Researcher: The starting design is a 66-residue minibinder against a Helicobacter peptidase M15C domain-containing protein.

Target: MFYRFLICFFFAIPYAVANPSLALQCLKESYPNHTISITFSKIPKHNTLQEYENALIKGSLIESFAYVYPLGFHTLEPFKDSSRIRDYRFLASIYGENQNAVESHLKSMTWIDGSQILFNSKNDAYKALERVKTHLEQAIKKNPSLLIYLQNIGGTYKWRKIANTDRLSAHSFGIAIDINVAKSRYWLWDLKQKTFKDFTPKIPLEIILAFEQEGFIWGGRWWHYDTMHFEYRPEILCYAKALKDRI

Starting design: SLDFLKPLPNKDIVQYIIIVARQMPNQGIITAKEVEEYTAKAKSLKDSKDALISYLDQILDKNKDH

In silico complex, binder last:
Amino acid sequence: MFYRFLICFFFAIPYAVANPSLALQCLKESYPNHTISITFSKIPKHNTLQEYENALIKGSLIESFAYVYPLGFHTLEPFKDSSRIRDYRFLASIYGENQNAVESHLKSMTWIDGSQILFNSKNDAYKALERVKTHLEQAIKKNPSLLIYLQNIGGTYKWRKIANTDRLSAHSFGIAIDINVAKSRYWLWDLKQKTFKDFTPKIPLEIILAFEQEGFIWGGRWWHYDTMHFEYRPEILCYAKALKDRI
Amino acid sequence: SLDFLKPLPNKDIVQYIIIVARQMPNQGIITAKEVEEYTAKAKSLKDSKDALISYLDQILDKNKDH
């Protein structure tokens, strides 16, 4: 007896409901050697570009969960880049309170192209990048065309403040890597060429997935995209994966 | 093109111009004073979407080679 499927699609809510307790759980799981003593009853949203920019400048750790990091290929939407929000005091407490402290935690790694790179050893970040490297090497064996995206990389560690702020870049904590810049797109470059929103990802999915499975978020999923940029944010991926599994 | 701005309220286009100006490098191209000037001009144009979009176009053209 063959059932004819009447397609009854029950549309789940097209955006996940905010879940502060799950966000807290993901913070504790992602930073197991640090006491997470913050509490919050809701995850604030940013309803204007002004509110969103204020959060990019001085946002709290909880604000980075305001919009779910979009696993898979999604349409880029304004205001939905909450994973760009960084609580710099929290990051400093994990990775180093100043330049000397961060530099004392850096370890050298031979990258895929034979270059030496530096990454922070705290919170398993260096080990996570080693696992990414292993995944990428396996992927290159299956698809050698991936190699060009992983050579001539933009860099890893650089102590640098964000222009016109006291805020540090993710590269200043030694938790970010920029892959091949010449094979990448950046929202401001494209805006200046008037090609912003004509975006087609230049980075193969195999590379993106190798990073994401090890706790790295990809800047190419941001509305203000940065397709060379990968940043170790295991709490953001924990939250996104947990909400995706409930859908 | 800048057509992605057309659906936005004018107040969000004003804020977008401010965001773009703050992202431009301060290395000989744009200063804190110039950010203030772009901000003030964008606010003065708040009632005209076409003027706001044209102003952003001018800012981008002025700073294109960086």
């Amino acid at each position: 007896m063959f059932y004819r499927f009447l397609i009854c699609f029950f549309f789940a809510i097209p955006y996940a409901v905010a879940n502060p307790s799950l966000a807290l759980q993901c913070l504790k799981e992602s930073y197991p050697n640090h006491t997470i003593s913050i509490t919050f009853s809701k995850i604030p949203k940013h309803n204007t570009l002004q509110e969103y920019e204020n959060a990019l400048i001085k946002g709290s750790l909880i604000e980075s969960f305001a919009y779910v990091y979009p696993l898979g290929f999604h349409t880029l939407e304004p205001f939905k880049d909450s994973s760009r929000i960084r609580d710099y005091r929290f990051l400093a407490s994990i990775y180093g309170e100043n330049q000397n402290a961060v530099e004392s935690h850096l370890k050298s790694m031979t990258w895929i192209d034979g270059s030496q790179i530096l990454f922070n050893s705290k919170n398993d970040a260096y080990k996570a990048l080693e696992r990414v490297k292993t995944h990428l090497e396996q992927a290159i064996k299956k698809n050698p065309s991936l190699l060009i995206y992983l050579q001539n990389i933009g860099g890893t560690y650089k102590w640098r403040k964000i222009a016109n702020t006291d805020r540090l870049s993710a590269h200043s904590f030694g938790i970010a890597i920029d892959i091949n810049v010449a094979k990448s797109r950046y929202w401001l470059w494209d805006l200046k060429q008037k090609t912003f929103k004509d975006f087609t990802p230049k980075i193969p999915l195999e590379i993106i997935l190798a990073f994401e499975q090890e706790g790295f978020i990809w800047g190419g999923r941001w509305w203000h995209y940065d397709t060379m940029h990968f940043e170790y944010r295991p709490e953001i991926l924990c939250y996104a994966k947990a909400l995706k599994d409930r859908i | 093109s800048l057509d992605f701005l057309k659906p936005l309220p004018n107040k969000d286009i004003v804020q977008y111009i401010i965001i773009v100006a703050r992202q431009m490098p301060n290395q000989g191209i744009i200063t804190a004073k110039e950010v203030e000037e772009y901000t003030a001009k964008a606010k003065s144009l708040k009632d005209s979407k076409d003027a706001l979009i044209s102003y952003l176009d001018q800012i981008l053209d002025k700073n294109k080679d960086h």

How does it sit?

Modeller: Every structure and binding outcome here comes from computation, not measurement. The binder's first helix lies across target L49, Q50, E53, W187, L191 and H224. Ahead of it, a loop sets binder F4 against target L191, F196, K197 and W223. On the third helix, binder L60 meets target L191, K192 and K194, while binder D57 and D61 form salt bridges with that last lysine.

Researcher: Binder I19, in the first helix, touches target L49 and E53. What does I19M do?

Modeller: It gives a predicted gain and becomes the running best. Methionine keeps target E53 and trades L49 for W187, while binder D12 picks up target L49. The longer, flexible side chain probably reaches the tryptophan ring more easily.

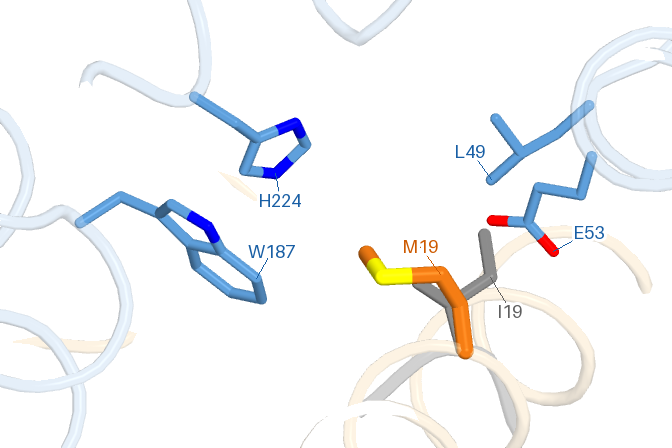
I19M, with the old side chain gray, the new one orange, and target L49, E53, W187 and H224 blue. The close-ups each come from a single predicted structure, whose polar contacts are dashed; the text follows the consensus of the predictions, so the two can differ.

Researcher: Binder F4 now rests against target F79, L191, F196 and W223. How does F4V fare?

Modeller: The predicted loss is large, so F4 stays. Valine touches target P78, F79 and W223 but misses L191 and F196, and binder S1 loses its backbone hydrogen bond to target K194. Valine seems too small to span this aromatic patch.

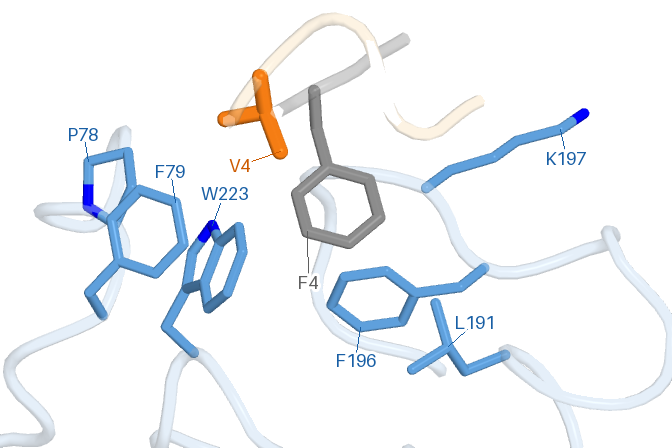
F4V beside target P78, F79, L191, F196 and W223.

Researcher: And F4L, at that same patch?

Modeller: Another large predicted loss. No reliable bound arrangement emerges, so there are no new contacts to interpret. Leucine is bigger than valine, but may still be a poor substitute for a flat ring.

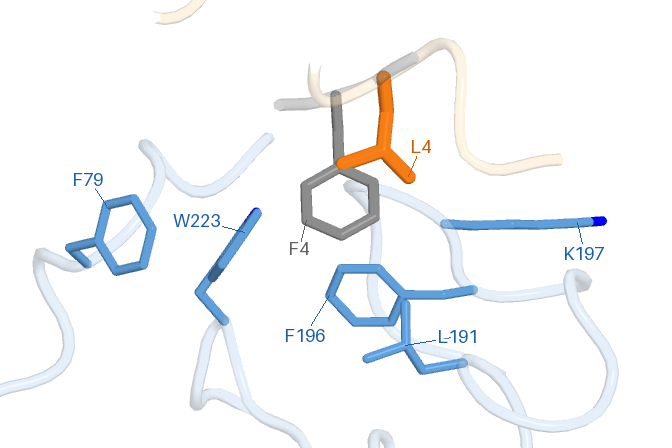
F4L with target F79, L191, F196 and W223.

Researcher: Binder Q23, in the first helix, leans on target W187. What about Q23H?

Modeller: The prediction is essentially unchanged, and the running best keeps glutamine. Histidine also lies against target W187, apparently an even exchange.

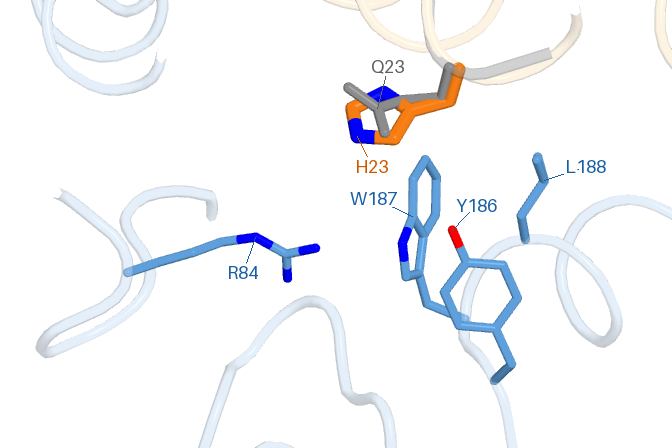
Q23H near target Y186, W187 and L188.

Researcher: What if F4M replaces the binder ring that meets target F79, L191, F196 and W223?

Modeller: That brings a large predicted loss, with no dependable placement of the binder, so it is dropped. Methionine is hydrophobic and adaptable, so its result alongside valine and leucine suggests that aromatic shape matters here.

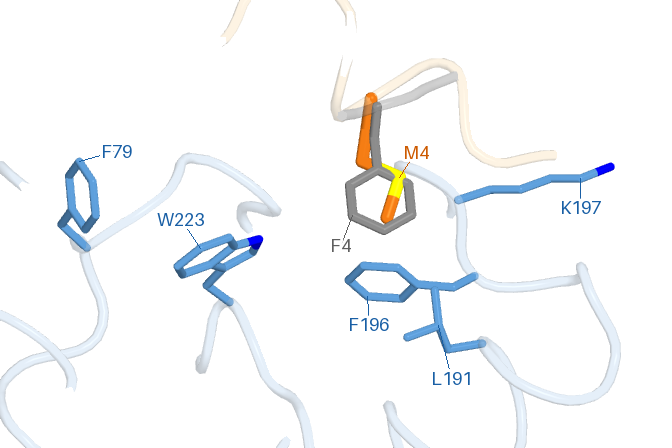
F4M among target F79, L191, F196 and W223.

Researcher: Binder P25, late in the first helix, only grazes target A163 and N164. What comes of P25L?

Modeller: A predicted gain, and the mutation joins I19M in the running best. Leucine settles against target A163, and binder M24 gains contact with target L188. Leucine may reach the target loop better, and removing proline may also ease the helix.

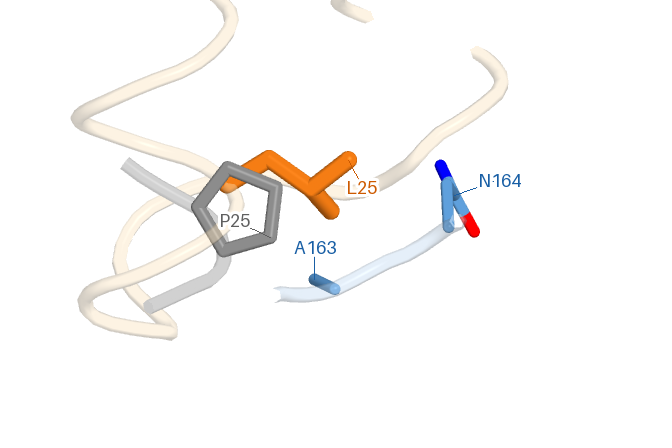
P25L beside target A163 and N164.

Researcher: Binder L60 sits against target L191, K192 and K194. How does L60E do?

Modeller: It shows a large predicted loss, so leucine stays. The complex is too uncertain to read contacts from. Nearby lysines might seem to invite glutamate, but their long hydrocarbon stems, together with target L191, probably favor a nonpolar partner.

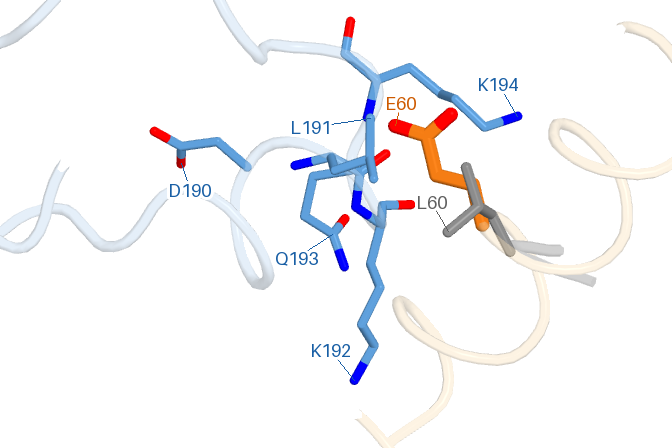
L60E laid onto the earlier design's pose, with target L191, K192 and K194.

Researcher: Binder Q23 now touches target W187 and L188. What happens with Q23E?

Modeller: The running best takes it on, with a predicted gain. Glutamate keeps both contacts and adds a hydrogen bond to target Y186. Its carboxylate is a good acceptor of nearly glutamine's size, which may explain a benefit that histidine did not offer.

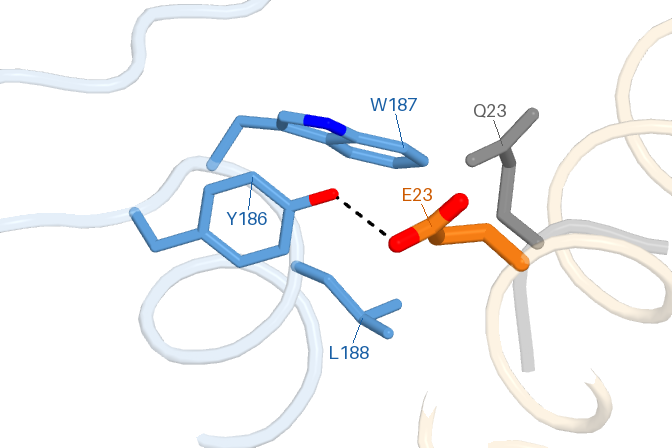
Q23E with target Y186, W187 and L188.

Researcher: This trial pairs L5I with E23S. Binder L5, in the opening loop, touches target F79, and binder E23 has those contacts with target Y186, W187 and L188. What is the result?

Modeller: Together they yield a predicted gain, and both are carried forward. Isoleucine only brushes target F79, and serine keeps just W187. However, binder F4 adds target K197, and binder Q27 meets target Y186. Neighbouring residues may be settling better, but neither mutation can be credited alone.

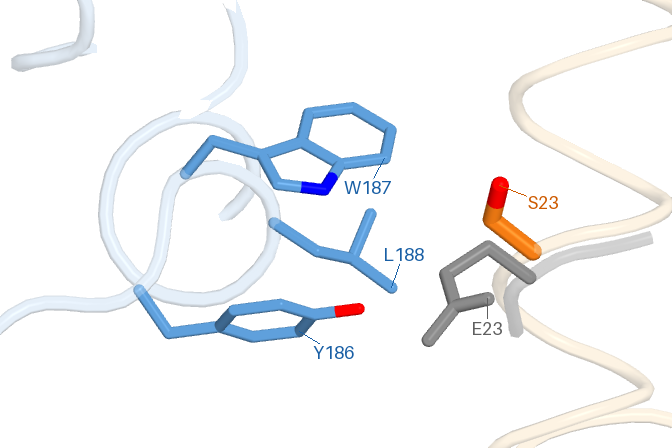
E23S beside target Y186, W187 and L188.

Researcher: Binder K11, in the first helix, scarcely reaches target T48. What does K11E change?

Modeller: The prediction stays about level, so K11 remains. Glutamate finds no lasting target contact, suggesting that charge matters little at this edge.

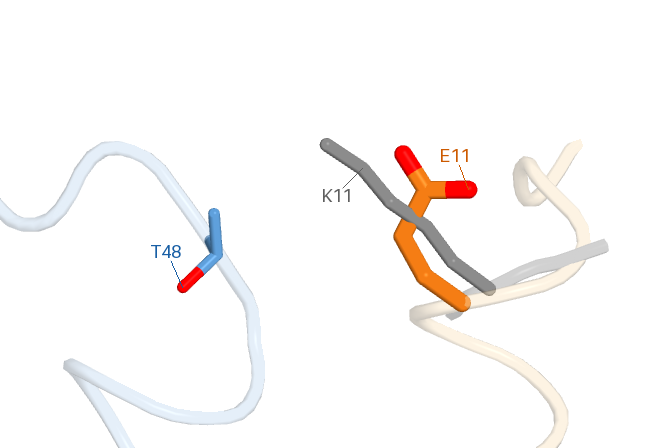
K11E near target T48.

Researcher: Binder N26, also in the first helix, touches target A163 and hydrogen-bonds to its backbone. And N26S?

Modeller: There is no appreciable predicted change, and N26 is retained. Serine makes no consistent target contact and binder L25 loses target N164, while binder H66 gains a backbone hydrogen bond with target K192. These shifts may offset each other.

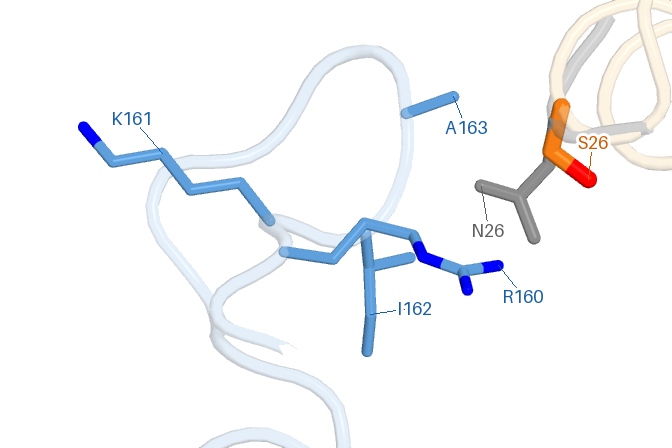
N26S alongside target R160, K161, I162 and A163.

Researcher: Binder Q15, in the first helix, contacts target L49, Q50 and E53, hydrogen-bonding to the last. Binder D57 forms a salt bridge with target K194. How do Q15K and D57Q fare together?

Modeller: They produce a large predicted loss, and neither is kept. The binder's position cannot be trusted. Lysine may fit glutamine's site poorly, or removing aspartate's charge may be costly, but this trial cannot separate the two.

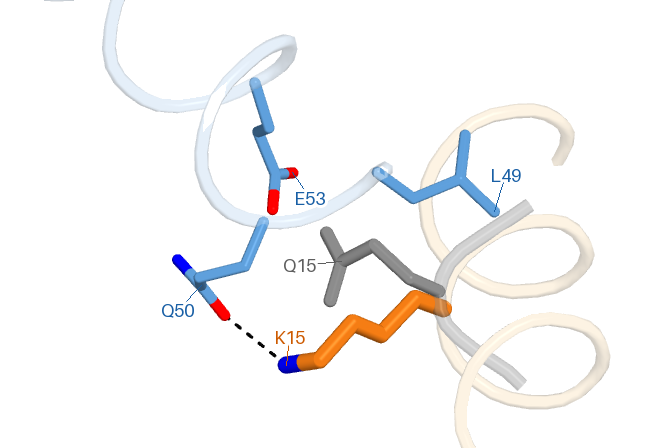
Q15K with target L49, Q50 and E53.

Researcher: Binder F4 now touches target F79, L191, F196, K197 and W223, and binder S23 touches target W187. What about F4L with S23V?

Modeller: The running best stands, as the predicted loss is large. Leucine loses target F79 and L191, while valine keeps W187. Binder Q27 gains a hydrogen bond to target Y186, but binder M19, V20 and M24 lose target H224, L191 and L188, respectively. F4L was costly alone, so it could account for this; valine's share is unknown.

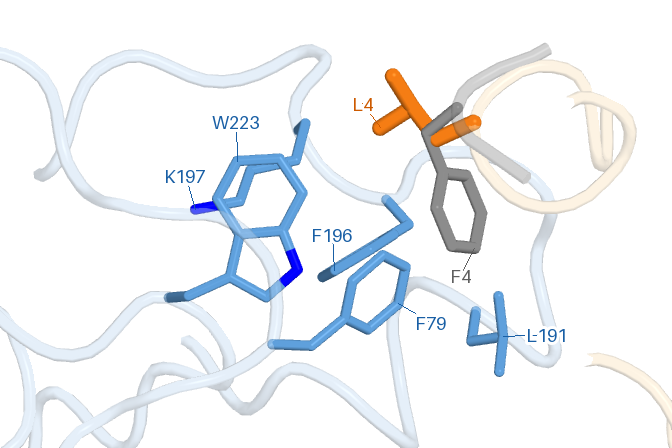
F4L amid target F79, L191, F196, K197 and W223.

Researcher: Given binder Q15's contacts with target L49, Q50 and E53, what does Q15N do?

Modeller: It causes a large predicted loss, so glutamine stays. Asparagine touches only target L49. Binder F4 also loses target F79 and K197, and binder Y16 no longer packs against target H224. One methylene shorter, the amide probably cannot reach target E53.

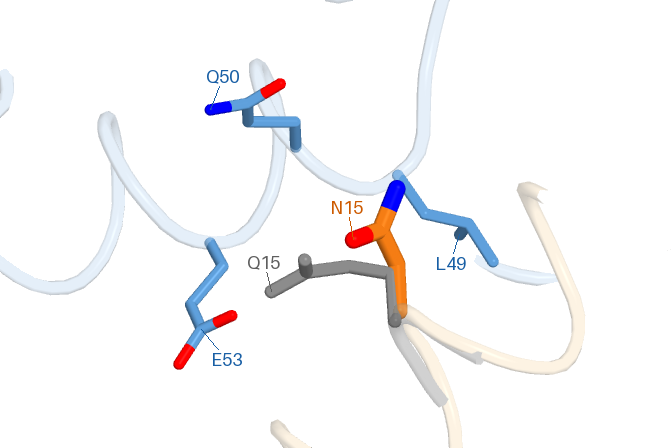
Q15N beside target L49, Q50 and E53.

Researcher: Binder S1 shares a backbone hydrogen bond with target K194, and binder F4 occupies its aromatic patch. What follows from S1N with F4L?

Modeller: A large predicted loss, and both are set aside. Asparagine gives up that bond and touches target K197, while leucine meets target L76, F196 and K197. Binder L8 and Y16 lose target F79, and binder M19 trades target E53 for Y52. Binder Y16 gains target L191 and binder R22 forms a salt bridge with target E53, evidently without compensating. The missing ring is again a plausible cause, though S1N is not isolated.

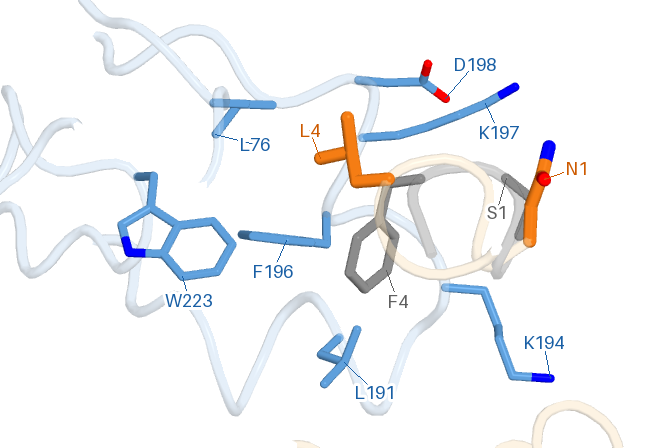
F4L and S1N with target L76, K194, F196, K197 and W223.

Researcher: Which design ranks best overall?

Modeller: The one carrying L5I, I19M, Q23S and P25L, a large predicted gain over the start, with a confidently modelled interface.

Its sequence: SLDFIKPLPNKDIVQYIIMVARSMLNQGIITAKEVEEYTAKAKSLKDSKDALISYLDQILDKNKDH

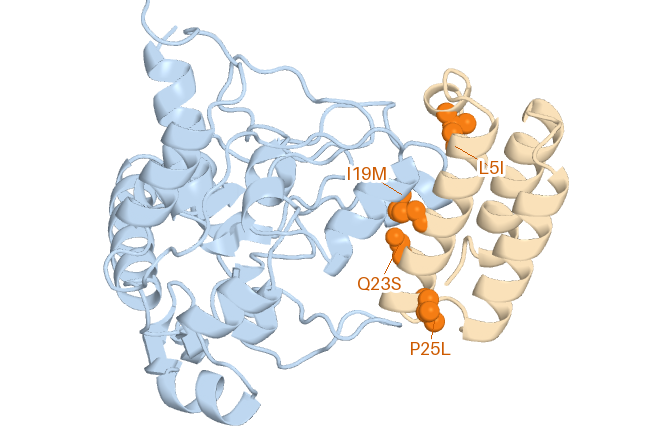
The whole final complex, with the target pale blue, the binder pale orange and side chains that differ from the start as orange spheres.

Researcher: What does this target want from a binder?

Modeller: The predictions favor phenylalanine at binder position 4, among target F79, F196 and W223; glutamine at binder 15, long enough to hydrogen-bond to target E53; and leucine at binder 60, against target L191 and the neighbouring lysines. They also favor binder M19 reaching target W187 and binder L25 against target A163. Binder D57 and D61 keep their salt bridges to target K194, though neither is tested alone.

Binder position 23 accepts several polar side chains, with serine ranking best in company with I5, and positions 11 and 26 tolerate the mutations tried. The predictions argue against replacing the ring at binder position 4 with a nonaromatic side chain, shortening the amide at 15, or putting a negative charge at 60.